# Side-chain swaps in a nanobody against archaeal thioredoxin

The target is thioredoxin from Archaea.

Target sequence: MPLLDRLNRIVGGTISDLREGSFDDFVEGSRLAFVDFWASWCRPCRAMAPVIRSLAREYTDIAFGKVDTEAERALAERFAVRSIPTYLLFRNGKVVERFPGVATRDRLARKIEKWR

Starting nanobody, numbered sequentially along the chain: DVQLVESGGGSVQAGGSLRLSCAASGKTNLIQTMGWFRQAPGKEREGVAAGEAFLGKTYYADSVKGRFTVSLDNAENTVYLQMNSLKPEDTALYYCAATRSLPLDPLPPESYDYWGQGTQVTVSS

Backbone model:
Amino acid sequence: MPLLDRLNRIVGGTISDLREGSFDDFVEGSRLAFVDFWASWCRPCRAMAPVIRSLAREYTDIAFGKVDTEAERALAERFAVRSIPTYLLFRNGKVVERFPGVATRDRLARKIEKWR
Amino acid sequence: DVQLVESGGGSVQAGGSLRLSCAASGKTNLIQTMGWFRQAPGKEREGVAAGEAFLGKTYYADSVKGRFTVSLDNAENTVYLQMNSLKPEDTALYYCAATRSLPLDPLPPESYDYWGQGTQVTVSS
């Protein structure tokens, strides 16, 4: 195994901070992308962070990203994110699942598996 | 980088039906919503109907609700507009449009990134 791959397995999965300028390349460049729309003042978003991190560690073949809706209001408007947390699953750049509100790990995992 | 090509326009008598098609080609993987717009001479372009690609929700202007049906074929990147019970007031140049957005109200044209050249629909009395 290359050294970078071994280090990545030790540290775990990566969740990318997405901005308007990098968003399209991120979701288009991956077969599946899971995107977490959040804000720092959102207590339920913070409670879900360990769940999303756990999914990112399990599904290493999936791109995980997050969007700070306070910093990236245009992205929130583009996808009609009216409440947080909201999770979007993209397949080849198109939204295939939308999850407004807190969800269980199992529910999120089942939808990932549906499109995997 | 996205091209939209409409077809299916033509002339029909009031009460008749037409089916419009719009094929999307090029860099289509980011398209989230496709819609139909129309513009009659001397009037502003107005939204007629729209559909979300994979989530499936559809939207209609009040003036066409119950008469027009929008549908999407994601495998072919094609949107259709079935127009029934046509009225002379439906006479217009009909445009297909596409956007990378999922707006709550997709009928205003400002949300759309890509536009077709239009196909004429003429409804005679």

All structures and binding effects described here come from computer prediction, not from laboratory measurement.

## L55F

Problem: What happens when L55F puts an aromatic ring in the binder's CDR2?

Solution: The predicted effect is strongly negative. L55 rests against target V95, whereas the F55 variant cannot be placed reliably on the target. The ring may be too bulky for this spot.

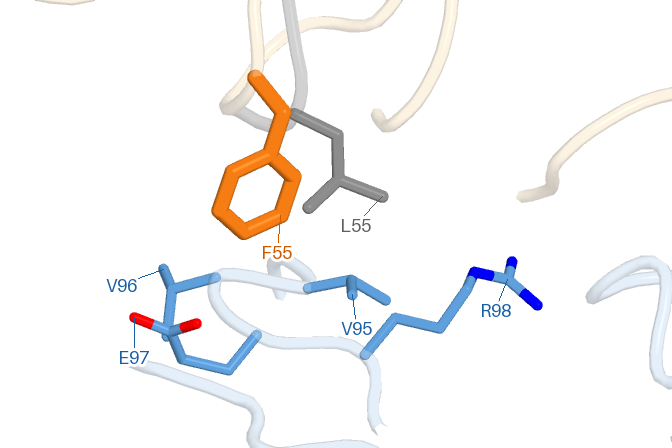
L55F is overlaid on the earlier pose, with the old side chain gray, the new one orange, and target V95, V96, E97 and R98 blue. Only one of the repeated predictions is pictured each time, with dashes for its possible hydrogen bonds; only those that persist from model to model count as bonds in the text.

## L55T

Problem: How does a smaller, polar side chain, L55T, fare there?

Solution: It ranks far lower than the baseline. Leucine's contact with target V95 gives way to an uncertain binding mode. Threonine probably offers too little reach and nonpolar surface to cover the valine.

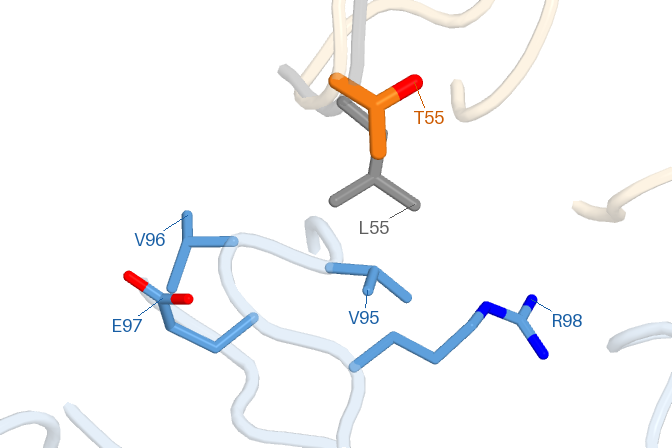
L55T is overlaid on the earlier pose beside target V95, V96, E97 and R98.

## F54W

Problem: What does enlarging the neighboring CDR2 ring with F54W do?

Solution: The swap is predicted to be very harmful. F54 lies against K94 and V96 on a target strand, but with tryptophan no dependable complex emerges. Room along this strand may be limited.

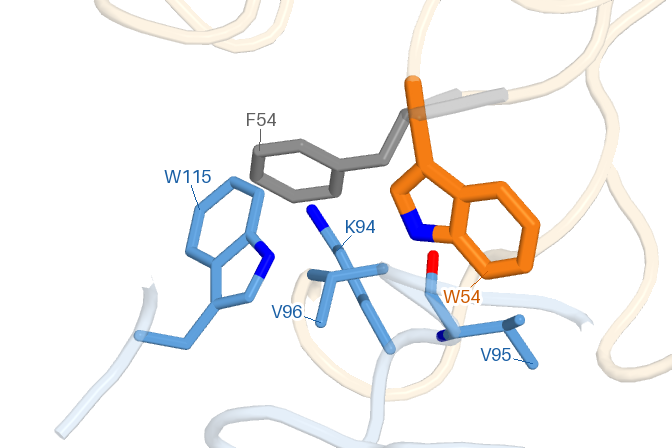
F54W is superimposed on the earlier pose near target K94, V95, V96 and W115.

## L30Y

Problem: How does CDR1 respond to L30Y?

Solution: The variant underperforms in silico. L30 touches target D24, E28 and G93, and tyrosine keeps only D24 and E28. Target K94 also trades its hydrogen bond with binder N77 for one with the backbone of binder T28. The larger ring may fit less comfortably against the target helix.

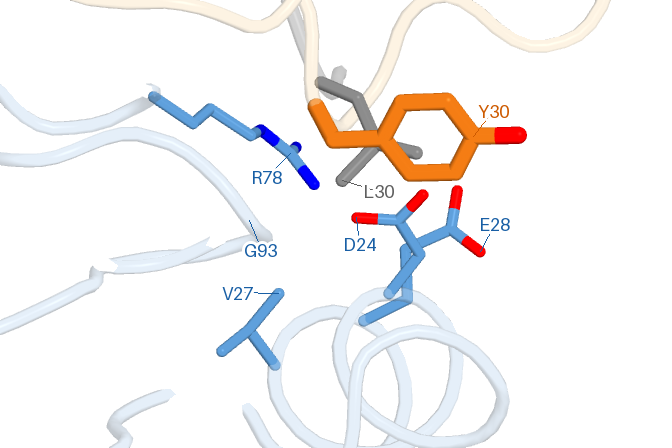
L30Y appears with target D24, V27, E28, R78 and G93.

## K27V

Problem: What follows when K27V removes a positive charge from CDR1?

Solution: This variant scores below the baseline. K27 forms a salt bridge with target E28, while valine finds no lasting partner and the binder sits differently. The charge pair plausibly helps to position the loop.

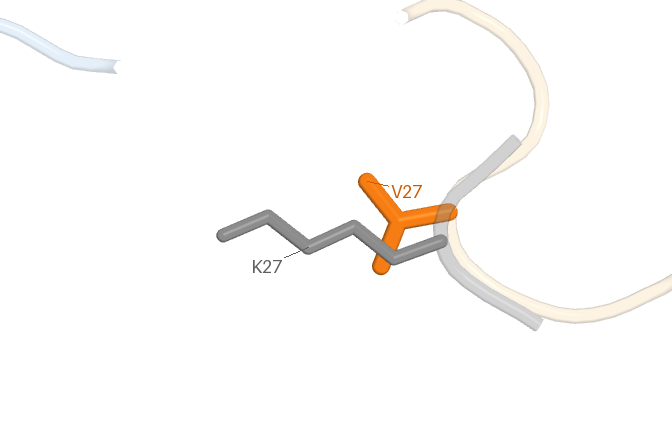
K27V is shown with the old binder overlaid on the new pose and no target residue near enough to draw.

## P108S

Problem: Does P108S, in CDR3, change the prediction?

Solution: Yes, the predicted effect is sharply negative. P108 has no persistent contact with the target, yet the serine variant lacks a reliable placement. Contacts do not explain this, though proline's rigid ring may help shape the loop.

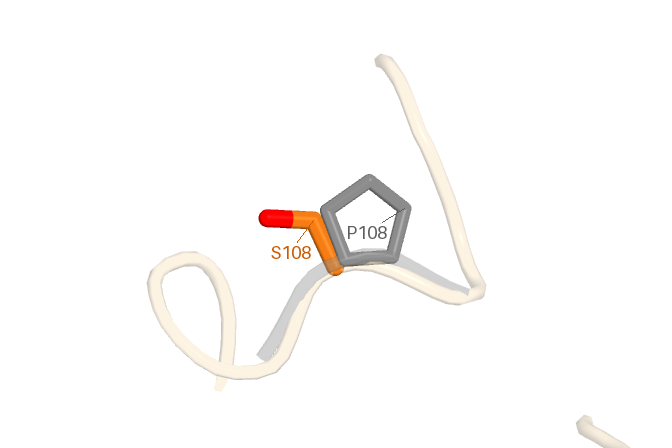
P108S is overlaid on the earlier pose, with no target residue within drawing range.

## L30I

Problem: What comes of moving a side-chain branch closer to the CDR1 backbone with L30I?

Solution: The variant outperforms the starting design in silico and becomes the baseline. I30 keeps the contacts with target D24 and E28 and gives up G93. The backbones of binder T28, N29 and I31 gain hydrogen bonds to target K94, which releases binder N77.

Isoleucine's branching may settle the loop around that lysine. L30Y also gains the T28 bond and loses the N77 bond, so the N29 and I31 bonds are likelier explanations.

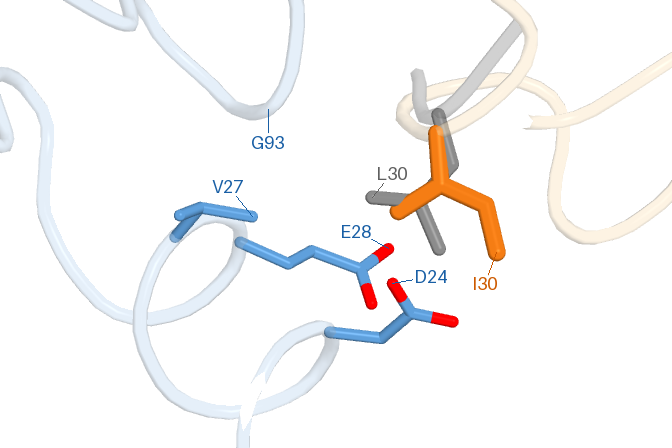
L30I is drawn beside target D24, V27, E28 and G93.

## L102N

Problem: With I30 in place, how does the polar CDR3 swap L102N fare?

Solution: It scores far below the baseline. L102 makes a backbone-to-backbone hydrogen bond with target R78 and nestles against target F79 and V95. With asparagine, the modelled complex becomes uncertain. An amide of similar size is probably a poor partner for these hydrophobic residues.

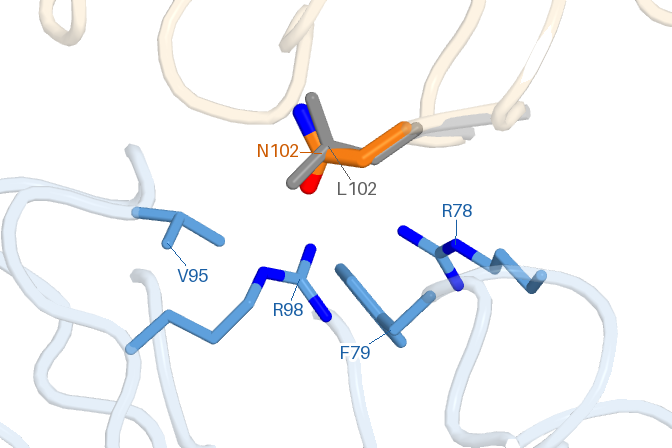
L102N is shown with target R78, F79, V95 and R98.

## P103R

Problem: What does P103R do one step along CDR3?

Solution: It is predicted to be harmful. P103 only grazes target R78, and arginine makes no stable contact. Repulsion from R78 could contribute, although the contacts alone do not settle the cause.

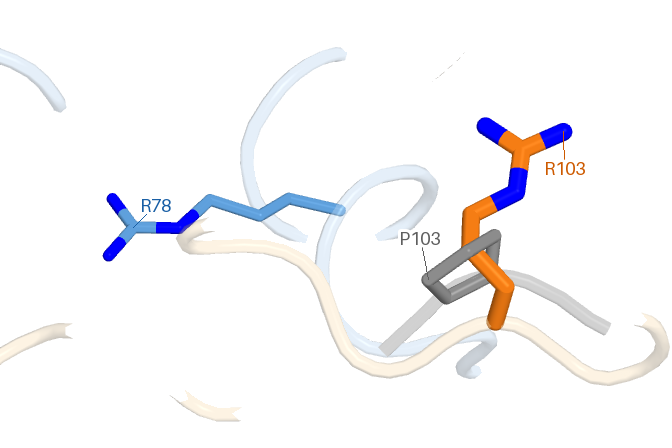
P103R appears beside target R78.

## N29Y

Problem: How does the binder take an aromatic ring in CDR1 through N29Y?

Solution: The variant ranks much lower. N29 leans on target E28 while its backbone bonds to target K94, and tyrosine leaves the binder without a trustworthy placement. Its bulk may disturb the loop's fit between those residues.

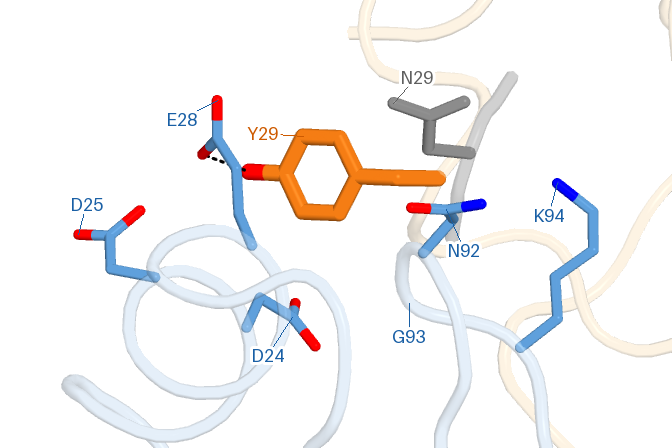
N29Y is drawn with target D24, D25, E28, N92, G93 and K94.

## K27R

Problem: What happens when K27R changes the shape of this CDR1 residue but keeps its charge?

Solution: The predicted effect is positive, and R27 joins I30 in the baseline. In the I30 design, K27 merely brushes target E28. Arginine lies against E28 and forms salt bridges with both it and target D25. Its broad guanidinium group seems well suited to spanning acidic residues a helical turn apart.

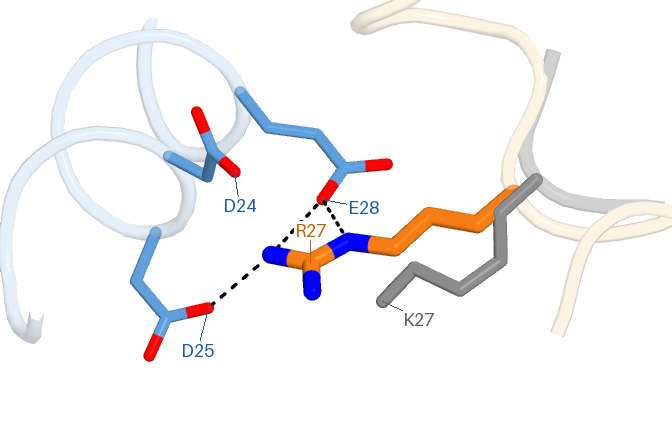
K27R is shown with target D24, D25 and E28.

## F54G

Problem: What is the effect of removing a CDR2 side chain altogether with F54G?

Solution: The variant scores above the baseline, so G54 is carried forward with R27 and I30. Before the swap, F54 contacts target K94, V96 and W115, whereas glycine only skims K94, V95 and V96. Binder L55, however, gains a backbone-to-backbone hydrogen bond with target V95 and a contact with target E97. Binder framework residue N74 also meets target K94.

Losing the ring, perhaps aided by glycine's flexibility, appears to let CDR2 pair with the target strand. That reading also fits the poor showing of the bulkier F54W.

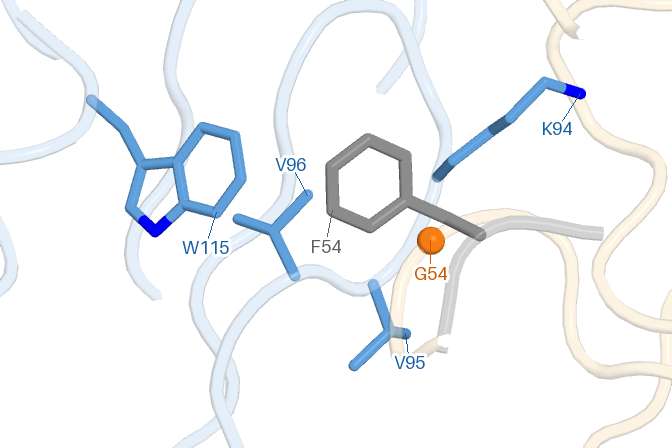
F54G appears with target K94, V95, V96 and W115.

## P103Q

Problem: How does a neutral, polar side chain, P103Q, behave in CDR3?

Solution: It is predicted to be harmless but brings no gain, so the baseline keeps proline. A glancing contact with target R78 becomes hydrogen bonding to the backbone of target E77 and R78. The new bonds may only offset the cost of a looser loop or of shedding water.

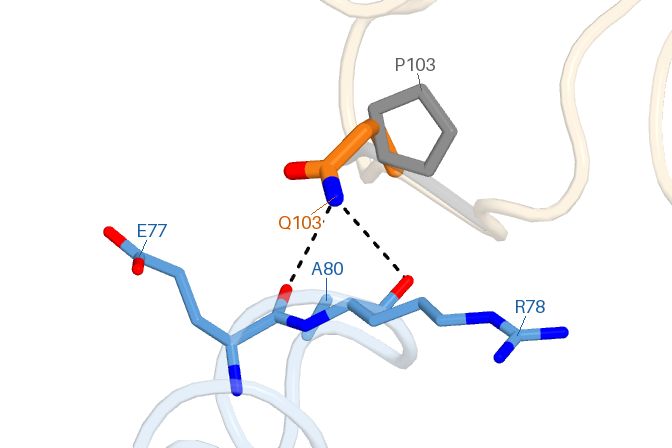
P103Q is drawn beside target E77, R78 and A80.

## L102E

Problem: What if L102E brings a negative charge into CDR3?

Solution: The variant underperforms badly in silico. Residue 102 leaves target R78, F79 and V95 for a different patch, touching target W41 and P44 and pairing backbones with target I84. The bond from binder I31 to target K94 disappears, as does the contact of binder L55 with target E97. As with L102N, the original hydrophobic site seems to disfavor a polar group.

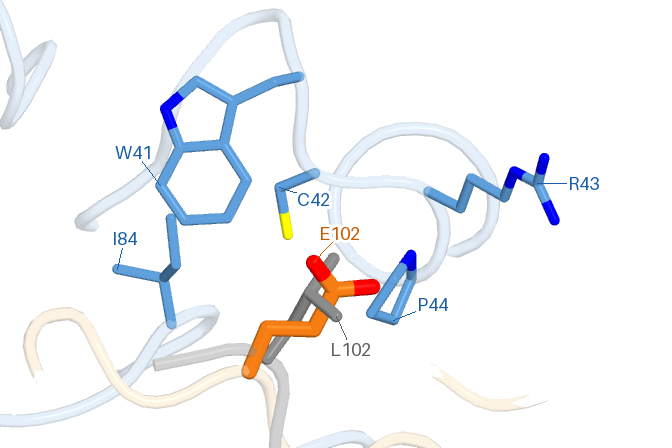
L102E is shown with the old binder overlaid on the new pose, near target W41, C42, R43, P44 and I84.

## A53Y

Problem: What does added bulk in CDR2 do in A53Y?

Solution: The variant ranks about level with the baseline and is not adopted. Alanine and tyrosine both rest against target K94. The ring apparently has room but finds no additional partner.

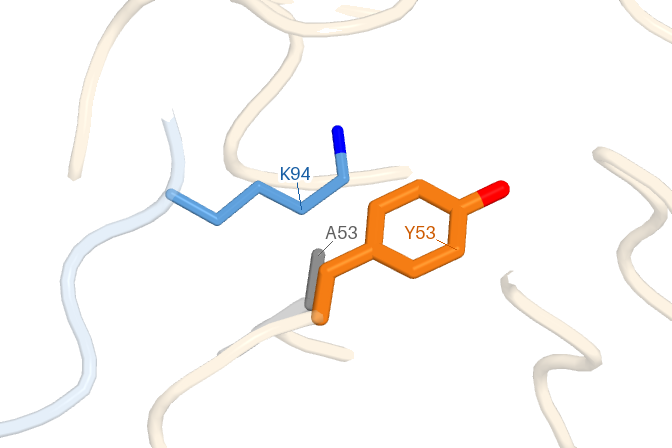
A53Y appears next to target K94.

## A53V

Problem: How does the compact, branched swap A53V compare?

Solution: The predicted effect is neutral, and A53 stays. Valine preserves alanine's contact with target K94, while binder N74 loses its own. This suggests that the N74 contact is dispensable or that valine makes up for it.

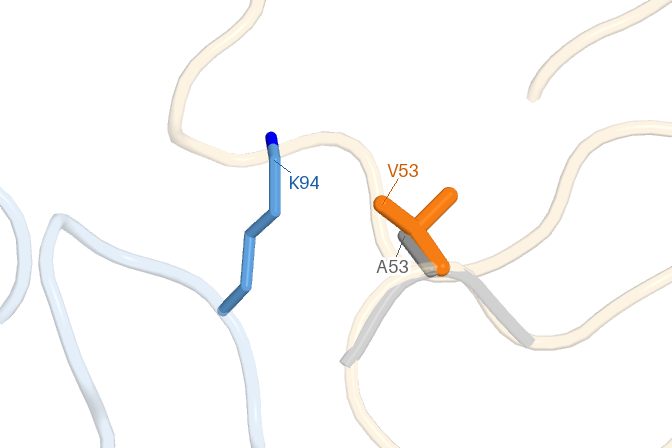
A53V is drawn with target K94.

## L55Y

Problem: With glycine now beside it in CDR2, how does position 55 respond to L55Y?

Solution: The swap is predicted to be highly harmful. L55 pairs its backbone with target V95 and lies along V95, V96 and E97, but the tyrosine variant has no well-defined binding mode. Together with L55F and L55T, this suggests a site matched to leucine's size and nonpolar character.

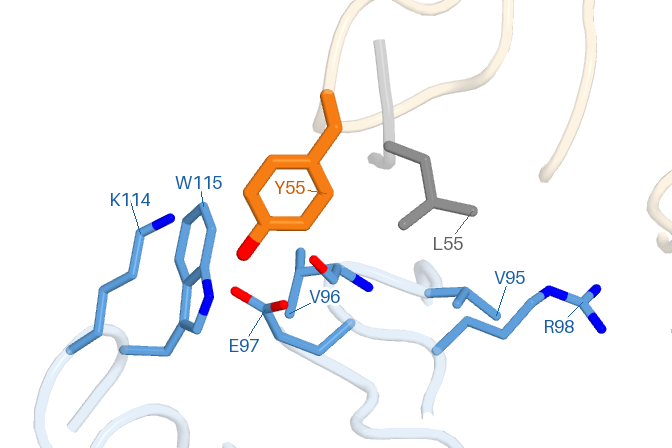
L55Y is overlaid on the earlier pose among target V95, V96, E97, R98, K114 and W115.

## K27R+L30I+F54G

The best design overall carries K27R+L30I+F54G. It ranks far higher than the starting nanobody, and its interface is predicted with confidence.

Final sequence: DVQLVESGGGSVQAGGSLRLSCAASGRTNIIQTMGWFRQAPGKEREGVAAGEAGLGKTYYADSVKGRFTVSLDNAENTVYLQMNSLKPEDTALYYCAATRSLPLDPLPPESYDYWGQGTQVTVSS

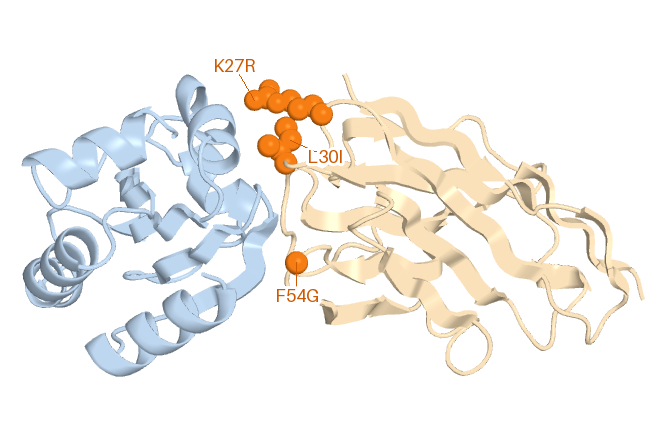
The whole final complex shows the target in pale blue and the binder in pale orange, with the side chains changed by K27R+L30I+F54G as orange spheres.

## What this target wants from a binder

In CDR1, the predictions favor arginine at 27 to pair with target D25 and E28, and isoleucine at 30 against target D24 and E28. The backbones of binder T28 and I31 hold target K94. Valine at 27 and tyrosine at 29 or 30 are disfavored.

In CDR2, they favor glycine over a large ring at 54, apparently so that L55 can bond to the backbone of target V95. Position 55 does best as leucine, with aromatic rings and threonine to be avoided, while 53 tolerates alanine, valine or tyrosine.

In CDR3, they favor hydrophobic L102 against target F79 and V95 over a polar or acidic residue. They also favor keeping proline at 108 and avoiding arginine at 103. Other modelled contacts persist from start to finish but are untested by swaps: binder Q32 with target F79, G93 and V95, binder R100 with target D24 and R78, binder S101 with target R78, and binder L104 with target A80 and R82.

Across the interface, the predictions favor matched charges, close backbone contact and well-fitted aliphatic side chains over added aromatic bulk.